User: How can a binder cover exposed hydrophobic side chains while also satisfying the charged groups and backbone around them? That is the problem at this site on a Streptomyces DNA primase/polymerase bifunctional N-terminal domain-containing protein.

Target sequence: MLRLVDTETGAVVHPRGDHELEVTEWLLRAADHPARARAEWQAMDVALLRCGVSFAAIRVPADIVFAAARSEDRGRVDEYLATALHGGPVFVDRQSGRYYFLVPSSTCATWRVPDTVCLVAGSFLGVPHPSIDSSRYLARSSWCVPPGRPEAVCQADAVAQLVNVGRFRLAAVEETDSD

Starting 71-residue minibinder: MEELETPVVLFDSKEDAEEFAKKAPSNISAKVEGPDDEGYYNAILTAPVSQGMSVLFQFIIENTTNDFKMR

Model: Burying nonpolar surface generally helps, but polar groups that lose their water need new partners. All structures and outcomes here are computed, not measured. Each trial changes the best binder so far, called the parent, and is compared with it.

User: What happens with p.Glu62Gly and p.Asp67Glu?

Model: The Glu62 backbone hydrogen-bonds to target Gln95, while Asp67 forms a salt bridge with target Arg59 and a hydrogen bond with Tyr100. Predicted affinity decreases sharply, and no reliable bound arrangement emerges. Glycine may loosen the helix, or the longer glutamate may misplace its charge.

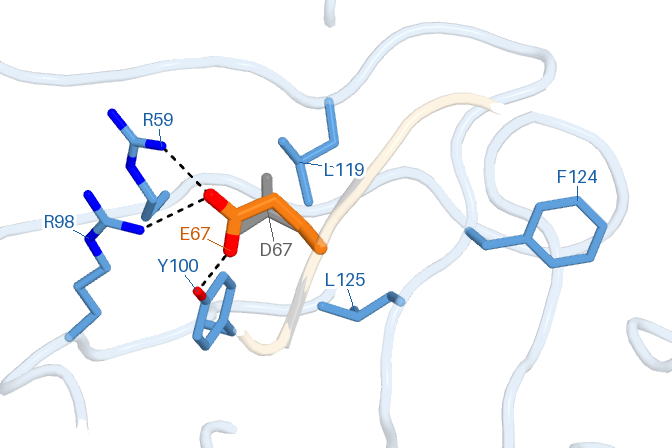
Binder p.Asp67Glu with target Arg59, Arg98 and Tyr100, showing the old side chain gray, the new one orange and target residues blue. These views use one predicted model apiece and draw its polar contacts as dashes; only those that persist from model to model count as bonds in the text.

User: And p.Phe57Trp with p.Asn66Ile?

Model: Helical Phe57 lies against target Met44, Val46 and Leu48, among others; Asn66, in a loop, hydrogen-bonds to target Gly126 and Ser141. The pair is predicted to weaken binding. Tryptophan loses Met44, perhaps because its larger ring sits differently. Isoleucine keeps the backbone pairing with Gly126 but cannot make side-chain hydrogen bonds.

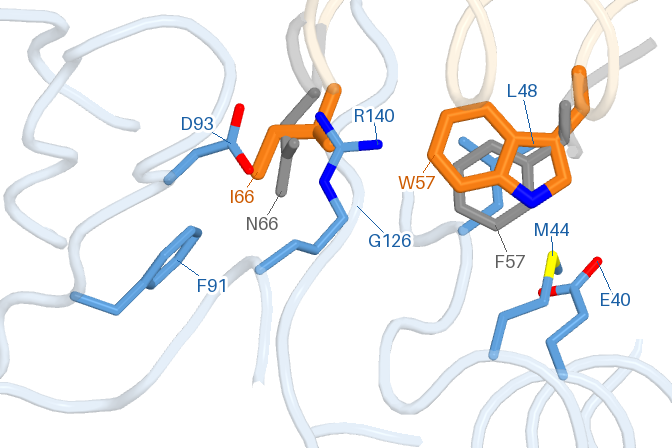
Binder p.Asn66Ile and p.Phe57Trp with target Met44, Leu48 and Gly126.

User: What about p.Asn66Phe alone?

Model: Besides its hydrogen bonds, Asn66 rests against target Asp93 and Tyr100. Predicted affinity decreases. The ring reaches target Val46 and Arg140, which apparently does not repay the lost side-chain hydrogen bonds.

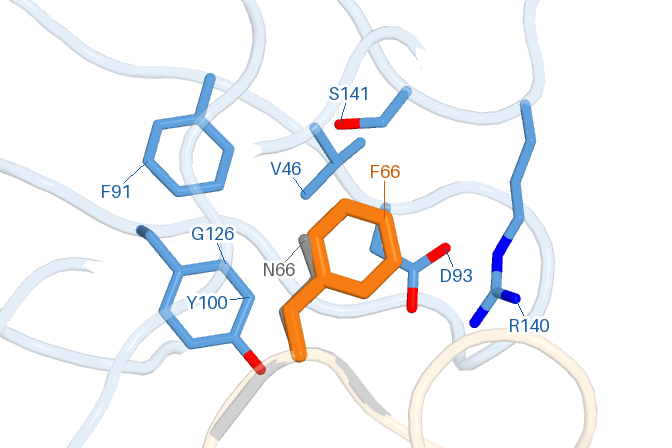
Binder p.Asn66Phe with target Val46, Asp93, Tyr100 and Arg140.

User: How do p.Thr64Gly and p.Asn66Ile fare?

Model: Thr64, at the helix end, only grazes the target around Gln95; Asn66 bonds to target Gly126 and Ser141. This combination is predicted to strengthen binding and becomes the parent. Ile66 lies against target Asp93 and Tyr100, keeping its backbone pairing. Glycine may ease the turn out of the helix, although neither change is isolated.

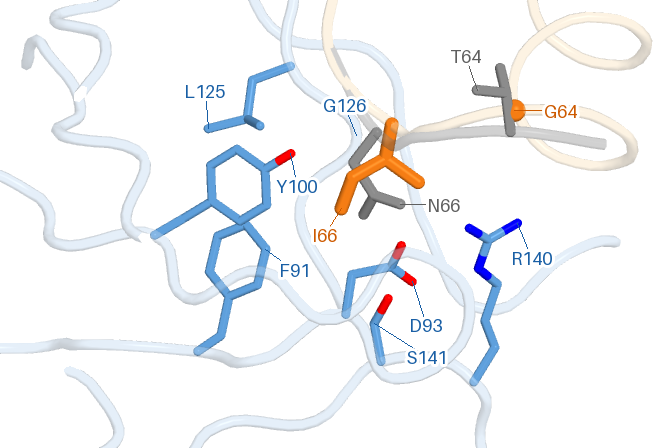
Binder p.Asn66Ile and p.Thr64Gly with target Asp93, Tyr100 and Gly126.

User: What does p.Leu10Phe do?

Model: Leu10, on the first strand, lightly brushes target Arg59 and Arg98. Predicted affinity decreases. Phenylalanine stays equally peripheral, so the contacts offer no clear explanation.

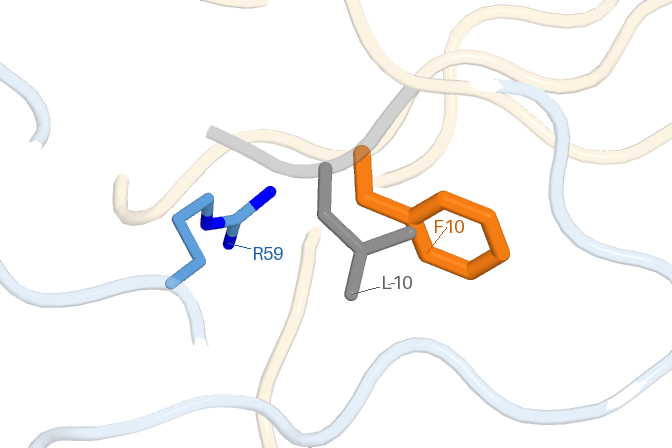
Binder p.Leu10Phe with target Arg59.

User: And p.Phe57Val with p.Met70Gln?

Model: Phe57 covers the target patch around Met44 and Leu48, and Met70, on the last strand, meets target Phe124. These changes are predicted to weaken binding. Valine reaches only Leu48, and glutamine hardly engages Phe124, suggesting that less nonpolar surface is buried.

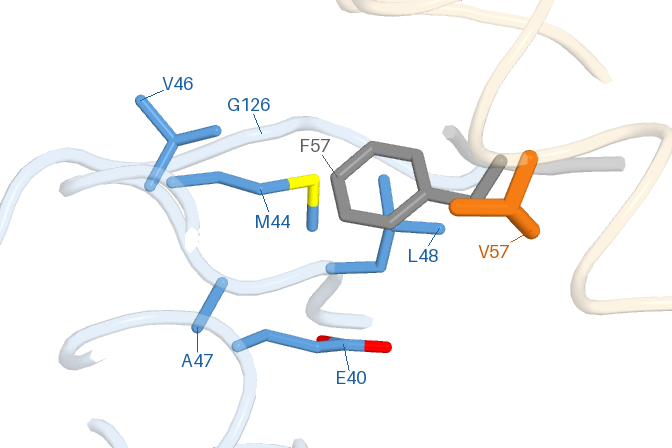
Binder p.Phe57Val with target Met44, Leu48 and Gly126.

User: What follows from p.Ile61Tyr?

Model: Helical Ile61 touches target Met44, and its backbone bonds to target Gln95 and Arg140. Predicted affinity increases, and the change is kept. Tyrosine gives up the Gln95 bond but spreads across target Met44, Val46 and Arg140. Its broad ring plausibly suits both the nonpolar side chains and arginine's flat end.

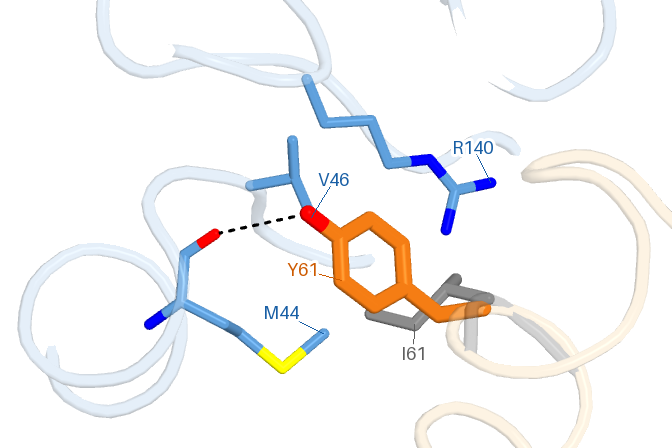
Binder p.Ile61Tyr with target Met44, Val46 and Arg140.

User: How about p.Tyr61Asn with p.Ile66Arg?

Model: Tyr61 spans that patch, while Ile66 contacts target Asp93, Tyr100 and Gly126. Together they are predicted to weaken binding when changed this way. Arg66 gains a salt bridge to Asp93 but approaches the positive target Arg140, and Asn61 loses packing against target Met44 and Arg140. Repulsion or lost coverage could outweigh the new bridge.

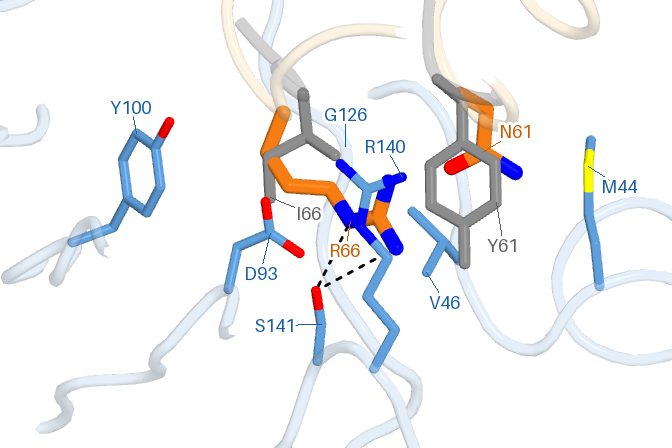
Binder p.Ile66Arg and p.Tyr61Asn with target Met44, Asp93 and Arg140.

User: What is the effect of p.Tyr40Trp?

Model: Tyr40 leans from a loop onto target Val117. Predicted affinity is essentially unchanged, so the parent stays. Tryptophan also reaches target Asp115 and Thr116, but extra contact here seems to add little.

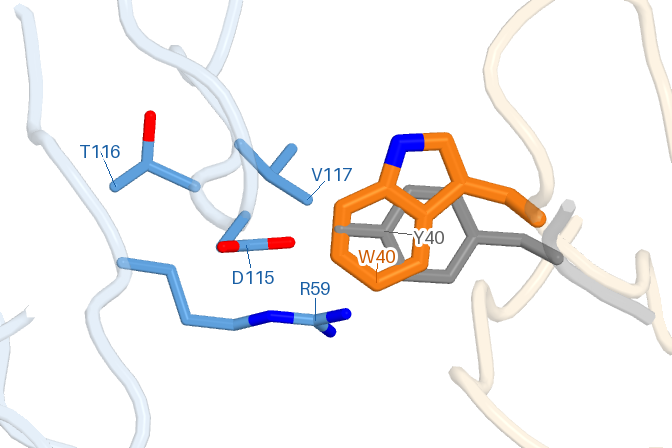
Binder p.Tyr40Trp with target Asp115, Thr116 and Val117.

User: And p.Asp12Ser with p.Phe57Tyr?

Model: Loop residue Asp12 skims target Arg59 and Arg98; Phe57 sits on target Met44, Val46, Leu48 and Gly126. Predicted affinity decreases. Ser12 meets target Asp115, but Tyr57 has no consistent contact, possibly because its hydroxyl is costly to bury on this nonpolar patch.

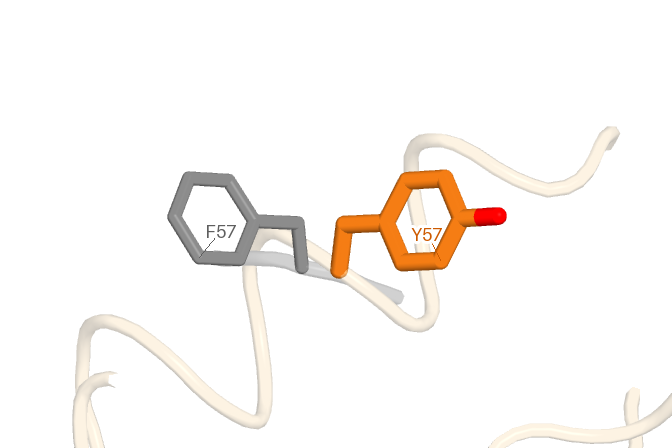
Binder p.Phe57Tyr, with the parent overlaid on the variant's pose.

User: What about p.Tyr61Phe and p.Ile66Phe?

Model: Tyr61 covers target Met44, Val46 and Arg140, and Ile66 adjoins target Asp93 and Tyr100. The pair is predicted to weaken binding greatly. Phe61 shifts toward target Leu48 and Gly126, both new rings touch Val46, and binder Phe57 loses Val46 and Gly126. The rings may compete for the same space.

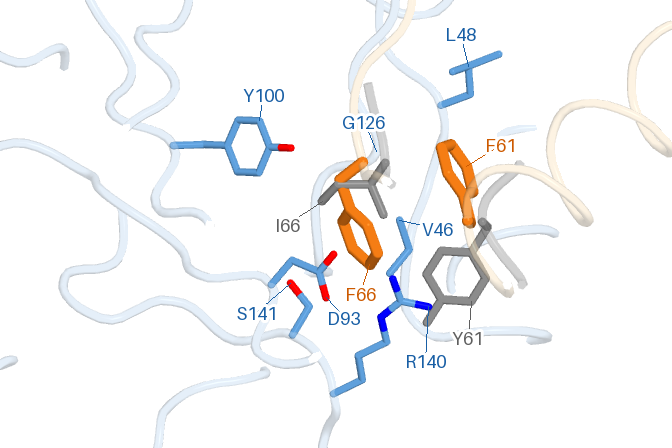
Binder p.Ile66Phe and p.Tyr61Phe with target Val46, Leu48 and Gly126.

User: How does p.Asp12Trp fare?

Model: Asp12 has only marginal contact with target Arg59 and Arg98. Predicted affinity decreases steeply. Tryptophan merely brushes target Pro61. Removing a negative charge near arginines may matter, but the contacts do not explain so large an effect.

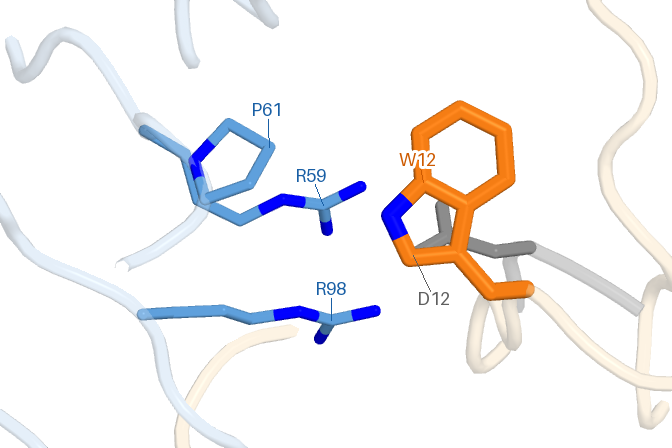
Binder p.Asp12Trp with target Arg59, Pro61 and Arg98.

User: And p.Gly64Gln with p.Lys69His?

Model: Gly64 grazes target Gln95, Ser96 and Arg140, while strand residue Lys69 rests on target Ser123. There is a large decrease in predicted affinity. Glutamine adds no firm contact, and histidine scarcely reaches Ser123. Losing glycine's backbone freedom may contribute.

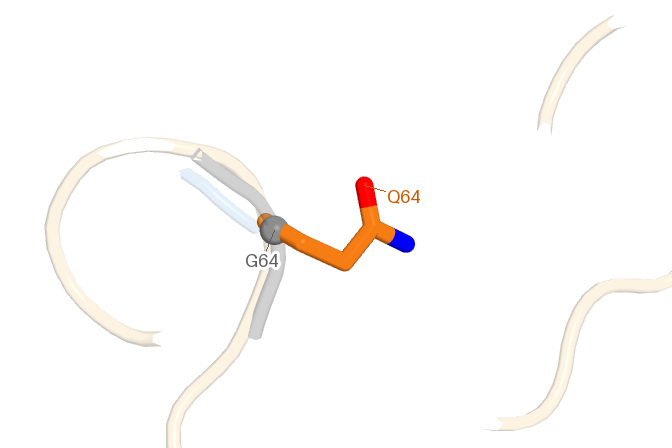
Binder p.Gly64Gln in close-up.

User: What happens with p.Asn63His and p.Gly64Ser?

Model: Both original residues sit at the helix end, just within reach of target Gln95. The changes are predicted to weaken binding markedly. His63 stays peripheral, and the Ser64 backbone bonds to target Arg140. This again suggests that the turn prefers glycine, though a second change clouds the inference.

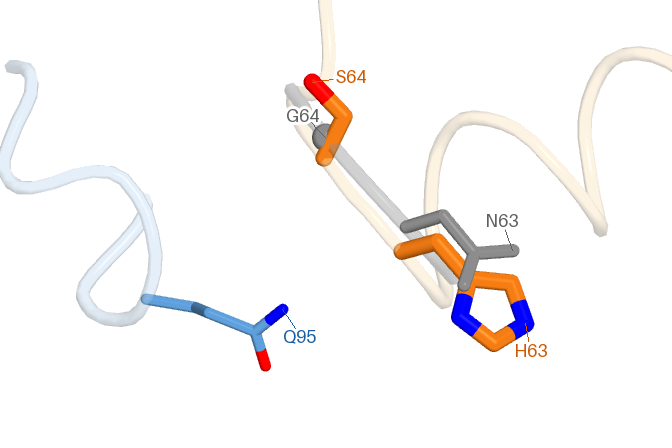
Binder p.Gly64Ser and p.Asn63His with target Gln95.

User: What about p.Tyr61Arg with p.Asp67Ala?

Model: Tyr61 lies across target Met44, Val46 and Arg140; Asp67, on the last strand, bonds to target Arg59 and Tyr100. Predicted affinity decreases greatly, leaving the binder's placement uncertain. Alanine cannot form the salt bridge, and arginine might repel Arg140.

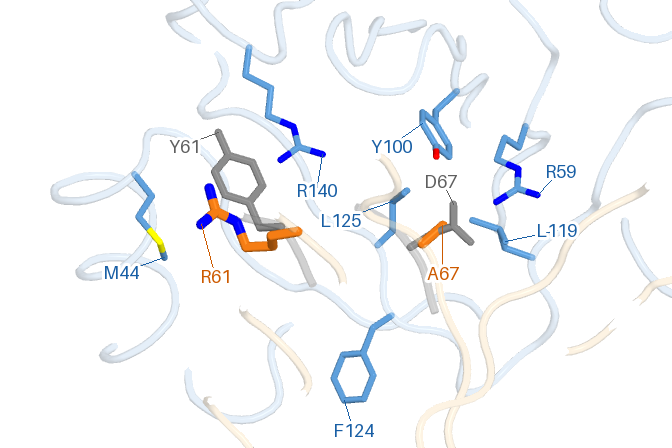
Binder p.Tyr61Arg and p.Asp67Ala with target Arg59, Tyr100 and Arg140.

User: And p.Phe11Leu with p.Glu62Asp?

Model: Phe11, on the first strand, has no persistent target contact, and the Glu62 backbone bonds to target Gln95. The pair is predicted to strengthen binding and is carried forward. Leu11 just brushes target Arg98, and Asp62 skims target Gln95 and Arg140. These contacts leave the gain unexplained.

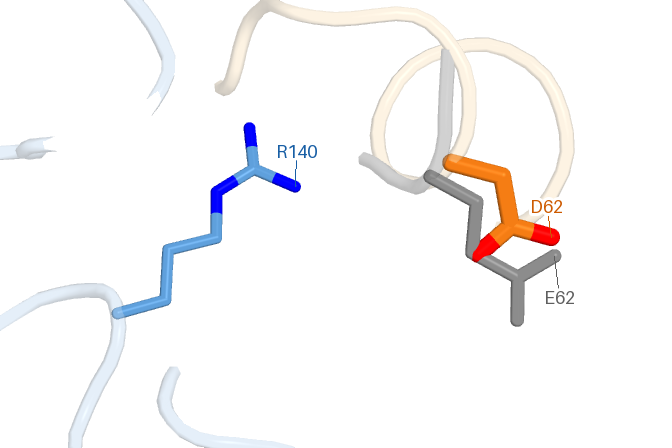
Binder p.Glu62Asp with target Arg140.

User: How do p.Met53Tyr and p.Phe68Trp fare?

Model: Helical Met53 and strand residue Phe68 both contact target Leu48 and Phe124, and Phe68 pairs with the Phe124 backbone. Predicted affinity decreases sharply, with no dependable model of the complex. The bulkier side chains may overfill this patch and disturb the pairing.

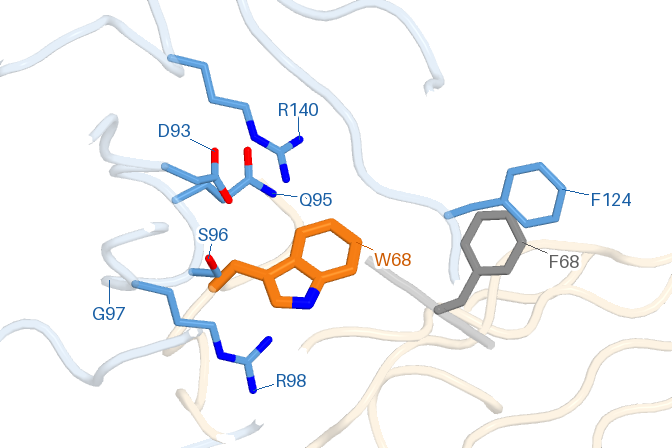
Binder p.Phe68Trp overlaid on the parent's pose, with target Asp93, Arg98 and Phe124.

User: What does p.Leu10Asn do?

Model: In this parent, Leu10 touches target Val117, and its backbone bonds to target Arg59 and Arg98. Predicted affinity increases, and the change is kept. Asparagine hydrogen-bonds to Arg59 while retaining the backbone bond to Arg98. A small amide probably suits these arginines better than leucine or phenylalanine does.

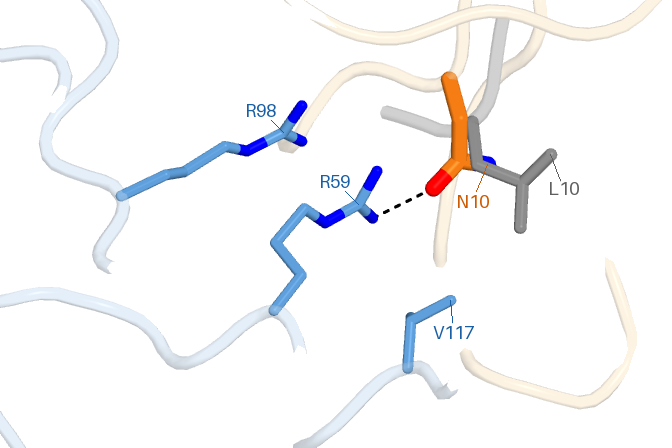
Binder p.Leu10Asn with target Arg59, Arg98 and Val117.

User: Which design comes out best overall?

Model: The one carrying p.Leu10Asn, p.Phe11Leu, p.Ile61Tyr, p.Glu62Asp, p.Thr64Gly and p.Asn66Ile, which together are predicted to strengthen binding greatly over the start.

Its sequence: MEELETPVVNLDSKEDAEEFAKKAPSNISAKVEGPDDEGYYNAILTAPVSQGMSVLFQFIYDNGTIDFKMR

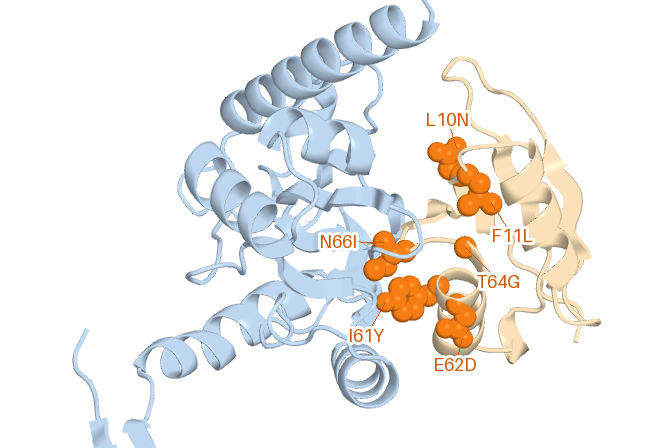
The final complex, with the target pale blue, the binder pale orange and side chains that differ from the start as orange spheres.

User: What does this target want from a binder?

Model: The predictions favor a helix that lays Met53, Phe57 and Tyr61 over the target patch of Met44, Val46 and Leu48, with binder Phe68 and Met70 covering target Phe124. The backbones of binder Ile66 and Phe68 pair with target Gly126 and Phe124. Nearby, target Arg59 and Arg98 are matched by polar or acidic partners: binder Asn10, Asp12 and Asp67.

Tyr61 and Asn10 have the clearest support, since each is introduced alone. Flexible Gly64 and aliphatic Ile66 are favored as a pair, as are Leu11 and Asp62. The predictions argue against phenylalanine at binder positions 10 and 66 and tryptophan at 12. Paired changes also caution against replacing Phe57, Gly64 or Asp67, enlarging Met53 and Phe68, or placing positive charge beside target Arg140.